# Refining a minibinder against a DUF1553 domain-containing protein

The target is a DUF1553 domain-containing protein, and the chain used here may be just one domain of it. The binding site spans several helical segments and neighbouring loops.

Target sequence: MTAASATRGSNELLFSEILTKVNNAKDKAKKIAVLKQYDHPSLRMIIKGSFDPSIEWDLPEGTPPYMANEAPAGTEHTILKNDAKRLWHFIKGADKNTTKTQKETLFIQMLEGLHQDEAQLILDAKNKKLHRVYKGLSESVVKEAFGWNDLFVKVEQK

The starting design, a helical minibinder of 93 residues: DDDEEEEEELEEELEEVLEKFRKRRKKENKKIDEVIDELFEAQANGKKDKKAERLFLELSQLRKEYRQRDRPVFPKIRRLEKELEEVRERRRQ

In silico complex, binder last:
Amino acid sequence: MTAASATRGSNELLFSEILTKVNNAKDKAKKIAVLKQYDHPSLRMIIKGSFDPSIEWDLPEGTPPYMANEAPAGTEHTILKNDAKRLWHFIKGADKNTTKTQKETLFIQMLEGLHQDEAQLILDAKNKKLHRVYKGLSESVVKEAFGWNDLFVKVEQK
Amino acid sequence: DDDEEEEEELEEELEEVLEKFRKRRKKENKKIDEVIDELFEAQANGKKDKKAERLFLELSQLRKEYRQRDRPVFPKIRRLEKELEEVRERRRQ
């Protein structure tokens, strides 16, 4: 965790580092507090993509053949916070202009630019397995932290 | 004090290597980002298959080139980090 802080500044954490903090937090209340402290639209979108069964990824199941980026933390080509703007292209029904083969190639290119931990994070989200890797990141924790109902939609007070 | 001086020298060398690498990586990331955006724009506007094919080939070539540039740098960073940890451990004793 500190290596990424040393190279990008102490206040910018990778999404994988944030979820590790959630996983390692002592109890449910503290896990929720971490998610609220580091709340970001991109992080919410990725977590929703893993937990919301109505979201289907338009990519093959499993792990594609990608070459893991061995760059030290903070020296990677890109981070998930920035790449999240493109994730909608990989959701079934969202991008009708890009073929499935092209989507897979672009997804692999994204994985190869990320730090290994972030590449694994988005793979686990795509395969609906974030809760298995970050066991403290349960459905109840994420729904309470983000104010989501059982359909993973934020409930607004009027 | 000899360990203090060695630690300071290693920290300076590591910082210099990382800063140089970070500047190069920023340019590389920008280029990859531009090509990916151009590819998605071409698809959204119904561009010809040849343009999309060219952009995919460019992405592959750029990624390969940048990975080759990484090969000598990563071992250097790892070595400096190991040496620095060894000095810091000696100073703790």

Every structure and outcome here is a computational prediction, and none has been checked by measurement.

At the start, the binder's first helix runs past target Thr7, Thr75, His77, Arg86 and His89. Its second helix meets target Gln102, Thr105, Leu106 and Gln109, along with the loop from Glu70 to Pro72. Each trial makes one change to the incumbent, meaning the best design so far, and is judged against it.

Trial 1. F21H changes binder Phe21, a first-helix residue that rests against target Thr75. Versus the incumbent, the variant is predicted to be an equally good binder. His21 keeps the packing and adds a hydrogen bond to the Thr75 backbone. The new bond may only repay the cost of taking a polar ring out of water. The starting design remains the incumbent.

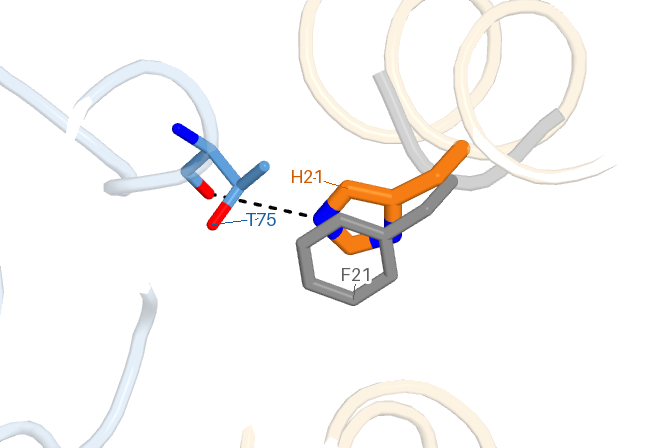
F21H beside target Thr75, with the old side chain in gray, the new one in orange and the target residue in blue. In every panel, a dashed line is a polar contact in that particular model; the description keeps to bonds found in a majority of the models.

Trial 2. E81Q replaces binder Glu81, which lies in the second helix and has no lasting contact with the target. The model says this strengthens the interface. Gln81 forms a hydrogen bond to target Thr7. Elsewhere, binder Arg78 settles against target Pro72, while binder Arg25 stops packing against target Glu76. An amide can donate hydrogen bonds and sheds water more easily than a carboxylate, which may suit this spot. E81Q is carried forward.

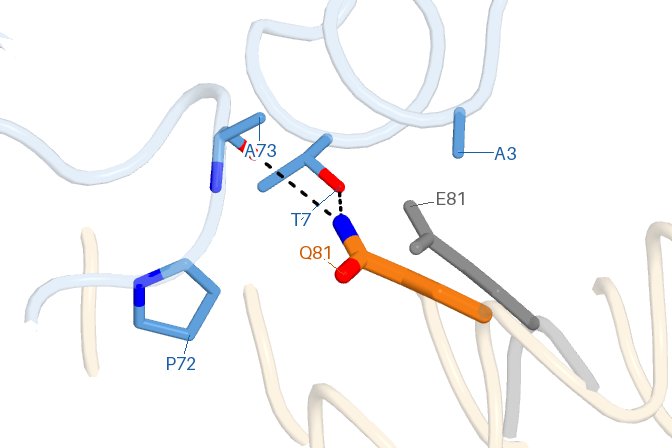
E81Q with target Ala3, Thr7, Pro72 and Ala73, the old binder laid onto the new pose.

Trial 3. E28D shortens binder Glu28, in the first helix, where it only grazes target His77. After the change, affinity is expected to match the incumbent's. Asp28 is just as marginal a contact, which suggests that the acid's length matters little here. A salt bridge appears between binder Asp33 and target Lys85 without evident benefit, and Glu28 stays.

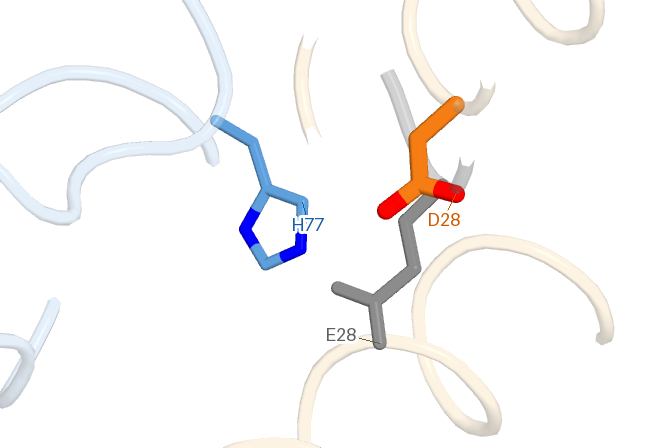
E28D beside target His77.

Trial 4. A52R puts a long, charged side chain in place of binder Ala52, a second-helix residue that scarcely reaches target Gln102. The modelled interaction is essentially unaffected. Arg52 hydrogen-bonds to target Gln102 and the backbone of target Asn97, but binder Arg25 loses its bond to the target Thr75 backbone. That loss, or the cost of immobilising an arginine, may cancel the gains. Ala52 is retained.

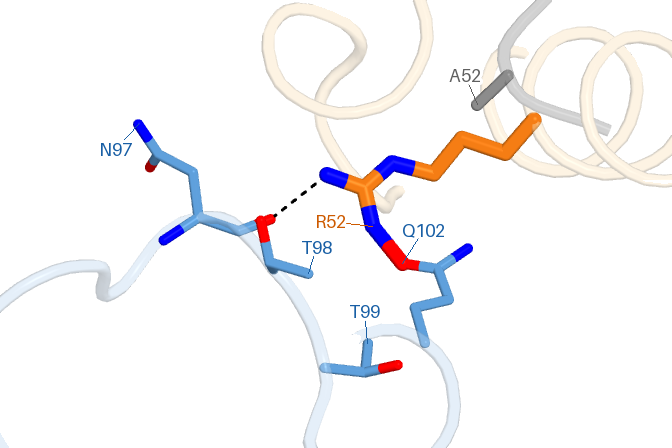
A52R among target Asn97, Thr98, Thr99 and Gln102.

Trial 5. D33E lengthens binder Asp33, a first-helix acid that forms a salt bridge with target Arg86. The change is computed to be binding-neutral. Glu33 preserves the bridge and also packs against Arg86. The charge pairing seems to accommodate either length, perhaps because arginine is flexible. The incumbent stands.

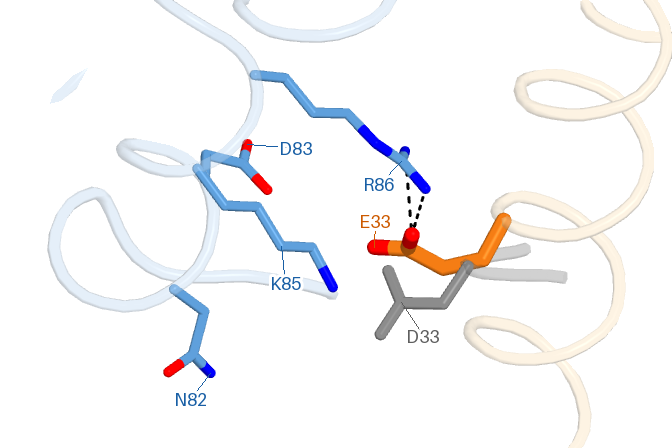
D33E with target Asn82, Asp83, Lys85 and Arg86.

Trial 6. F56V swaps out binder Phe56, whose ring extends from the second helix across target Gln102, Thr105 and Leu106. Compared with the incumbent, the variant is predicted to bind about as well. Val56 keeps only the Thr105 contact, and binder Gln43 loses its hydrogen bond to target Gln102. A well-connected residue is evidently not always a critical one, though the contacts do not show why. Phe56 stays.

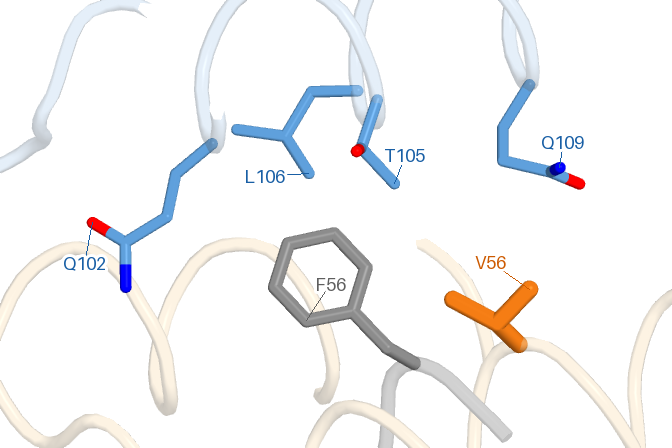
F56V facing target Gln102, Thr105, Leu106 and Gln109.

Trial 7. L59I moves the branch point of binder Leu59, which leans on target Gln109 from the second helix. The model says this leaves the interface about as strong as before. Ile59 makes the same contact, so either hydrophobic shape appears adequate. Binder Arg22 gains a hydrogen bond to the target Arg8 backbone, and binder Arg25 again packs against target Glu76, with no net benefit. The change is not kept.

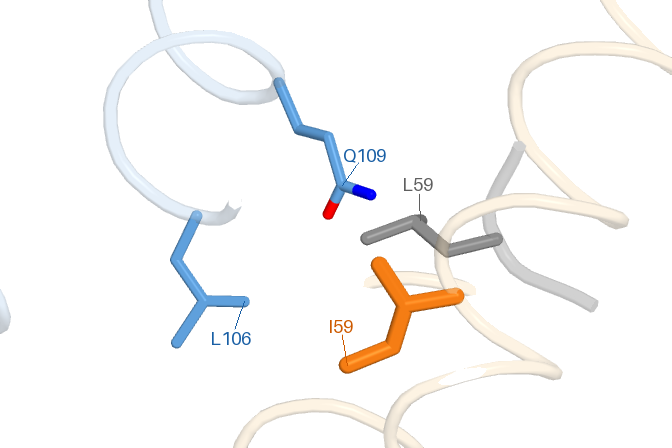
L59I next to target Leu106 and Gln109.

Trial 8. F21T returns to binder Phe21 and its contact with target Thr75, this time with a small polar side chain. After the change, predicted affinity is on a par with the incumbent's. Thr21 still touches Thr75, although binder Arg78 comes away from target Pro72. An aromatic ring seems unnecessary at this position, but with nothing gained, Phe21 remains.

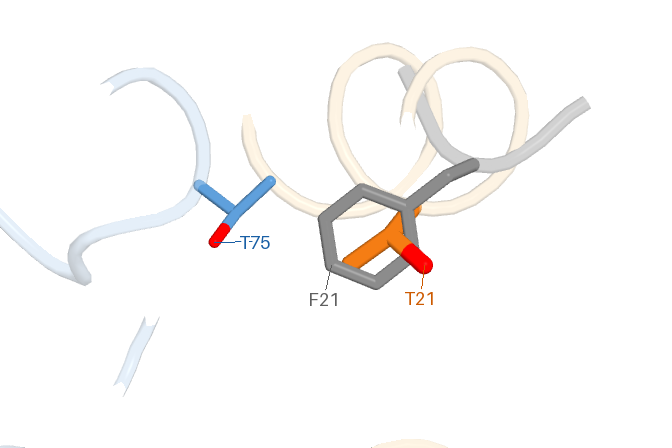
F21T beside target Thr75.

Trial 9. N29D places a charge on binder Asn29, a first-helix residue that packs against target His77 and hydrogen-bonds to its backbone. The computed interaction is about the same. Asp29 trades those contacts for a different hydrogen bond to His77. Binder Arg22 picks up target Gly74, and binder Gln43 takes over from Phe56 in packing against target Gln102. These look like even exchanges, and Asn29 is retained.

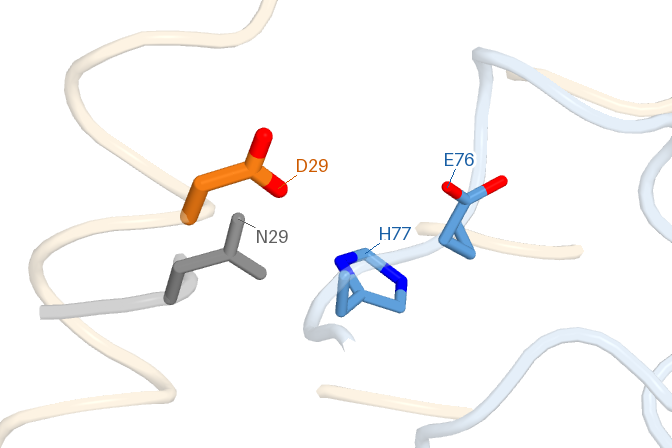
N29D with target Glu76 and His77.

Trial 10. Y66F removes the hydroxyl from binder Tyr66, which lies against target His77 from the second helix. This is a predicted gain for binding. Phe66 has no persistent target contact, and binder Arg22 gains a hydrogen bond to the target Arg8 backbone. That bond also appeared in trial 7 without helping, so the contacts do not explain the result. Possibly the hydroxyl was costly to shield from water. Y66F joins E81Q in the incumbent.

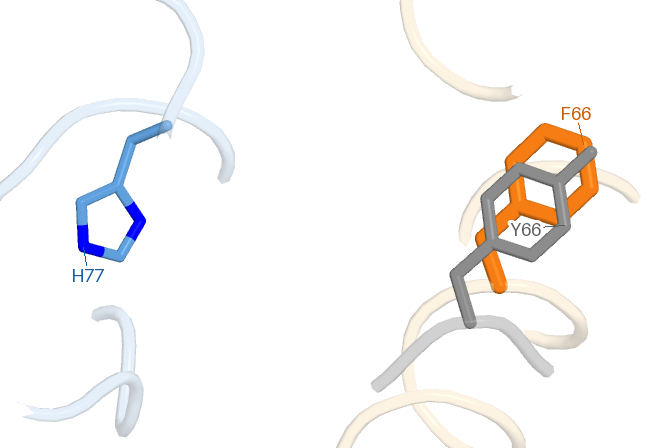
Y66F beside target His77.

Trial 11. R67H replaces binder Arg67, a second-helix residue that only brushes target Asn69 and Glu112. Versus the incumbent, the variant is predicted to be a far weaker binder. His67 makes similarly faint contact, now with target Glu70 and His77, so direct contacts cannot account for the drop. Arginine's positive charge may attract the nearby target glutamates from a distance, which a mostly neutral histidine would not do. Arg67 stays.

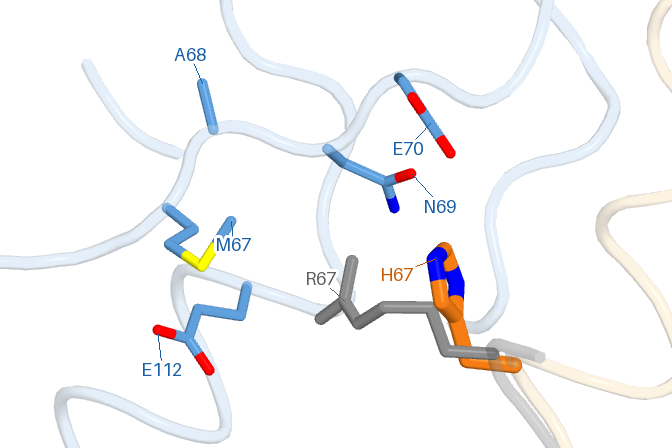
R67H with target Met67, Ala68, Asn69, Glu70 and Glu112.

Trial 12. F40L alters binder Phe40, whose ring projects from the first helix to meet target His89 and Leu106. The model says this greatly weakens the interface. Leu40 holds on to His89 but no longer reaches Leu106. Binder Arg22 also loses its bond to the target Arg8 backbone, while binder Phe66 gains contact with target His77. The broad ring probably fills a space between two target helices that leucine cannot span. Phe40 is retained.

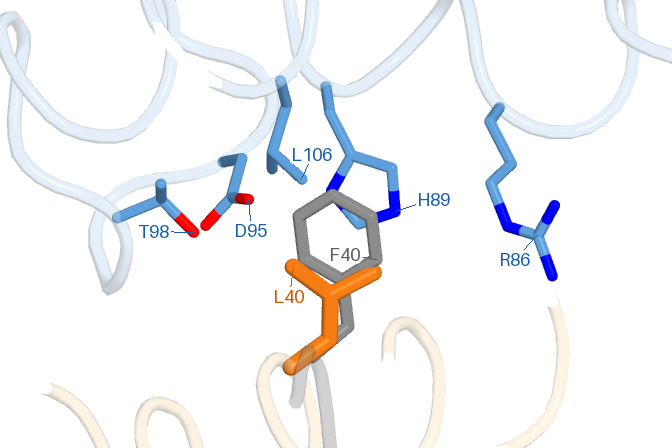
F40L among target Arg86, His89, Asp95, Thr98 and Leu106.

Trial 13. R25G deletes the side chain of binder Arg25, which packs against target Glu76 and His77 from the first helix and hydrogen-bonds to the Glu76 backbone. After the change, affinity is expected to stay level with the incumbent's. Gly25 makes no lasting contact, and the binder shifts position. Its Leu18 and Arg22 give up contacts around target Thr7 and Arg8, while its Gln43, Arg63 and Asp70 gain contacts with target Gln102, Gln109 and His77, respectively. The new arrangement may compensate for the missing arginine. The incumbent is unchanged.

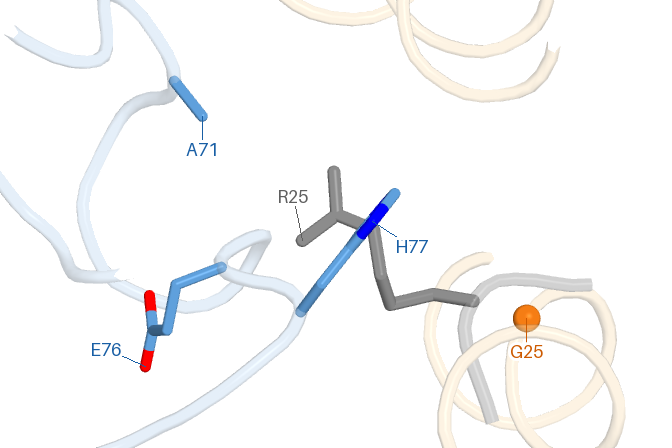
R25G with target Ala71, Glu76 and His77.

Trial 14. R63I substitutes a branched hydrophobic residue for binder Arg63, which lies along target Gln109 from the second helix. The modelled interaction suffers badly. Ile63 still packs against Gln109, and binder Asp33 gains a salt bridge to target Lys85, so no lost contact explains the result. Arginine's charge, reach or hydrogen-bonding ability may be what counts, since it does bond to Gln109 in the starting design. Arg63 stays.

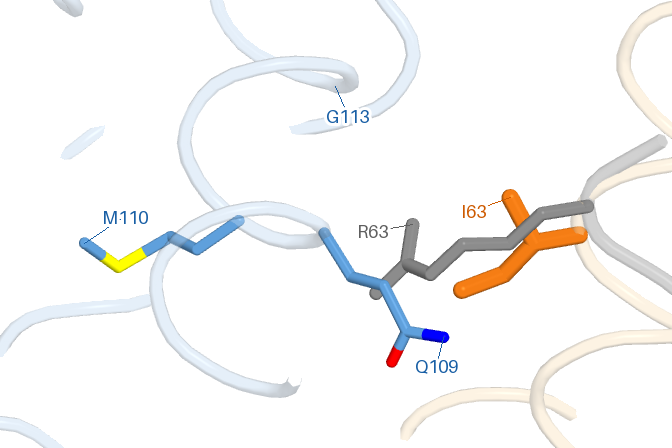
R63I facing target Gln109, Met110 and Gly113.

Trial 15. F21K puts a positive charge at binder Phe21, still resting on target Thr75. This is a predicted loss for binding. Lys21 keeps that contact, and binder Glu28 and Phe66 gain packing against target His77. However, binder Arg22, Arg71 and Arg78 lose contacts with target Arg8, Glu70 and Pro72, respectively. Earlier incumbents tolerate histidine and threonine here, so lysine's charge or flexibility is a likelier cause than polarity or loss of the ring. The change is dropped.

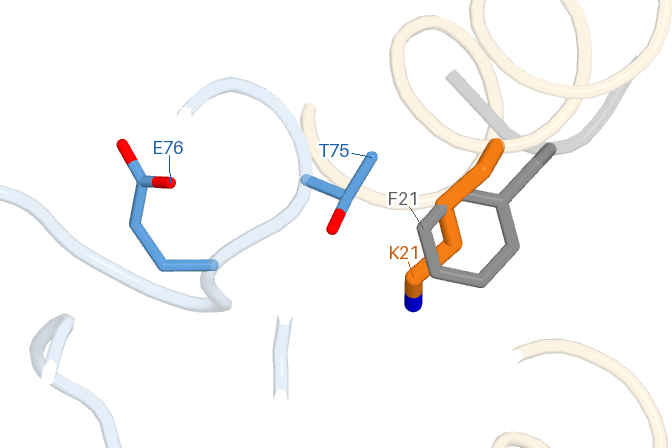
F21K beside target Thr75 and Glu76.

Trial 16. I36L reshapes binder Ile36, a first-helix residue packed against target Arg86. Versus the incumbent, the variant is predicted to be the stronger binder. Leu36 keeps the contact, and binder Asp33 gains a salt bridge to target Lys85. That bridge also formed in trials 3 and 14 without an improvement, so it is unlikely to be the whole reason. Leucine favors helices more than isoleucine does and may fit better along the arginine's hydrocarbon stem. I36L is carried forward.

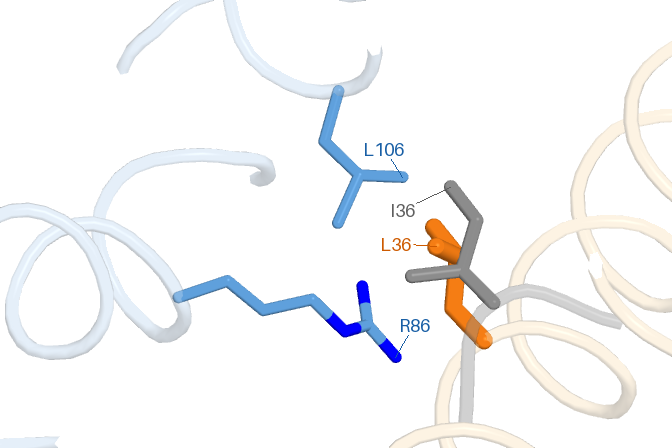
I36L with target Arg86 and Leu106.

The best design overall is I36L/Y66F/E81Q. It is predicted to bind far better than the starting design, and its interface is modelled with confidence.

Final sequence: DDDEEEEEELEEELEEVLEKFRKRRKKENKKIDEVLDELFEAQANGKKDKKAERLFLELSQLRKEFRQRDRPVFPKIRRLQKELEEVRERRRQ

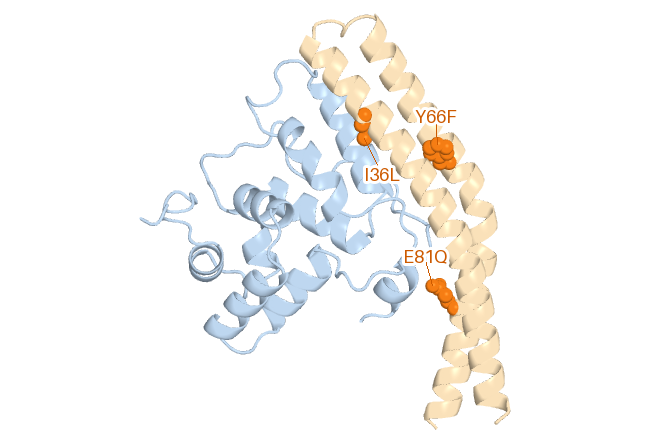
The final complex, with the target in pale blue, the binder in pale orange and the side chains changed by I36L/Y66F/E81Q as orange spheres.

The predictions favor a binder that keeps Phe40, Arg63 and Arg67. Position 40 appears to need a ring large enough to span target His89 and Leu106. Positions 63 and 67 appear to need long, positive side chains, which in the final model meet target Gln109 and His77. Each of these inferences rests on a single replacement.

Around these anchors, the predictions favor leucine at binder position 36 against target Arg86, phenylalanine at 66, and a neutral amide at 81 to bond with target Thr7. Binder Asp33 and Asp37 pair with target Arg86, though the need for their charge is untested. Binder positions 25, 28, 29, 52, 56 and 59 each tolerate the one alternative tried. The changes to avoid are lysine at 21, a smaller aliphatic residue at 40, and removal of arginine at 63 or 67, even where its direct contacts look slight.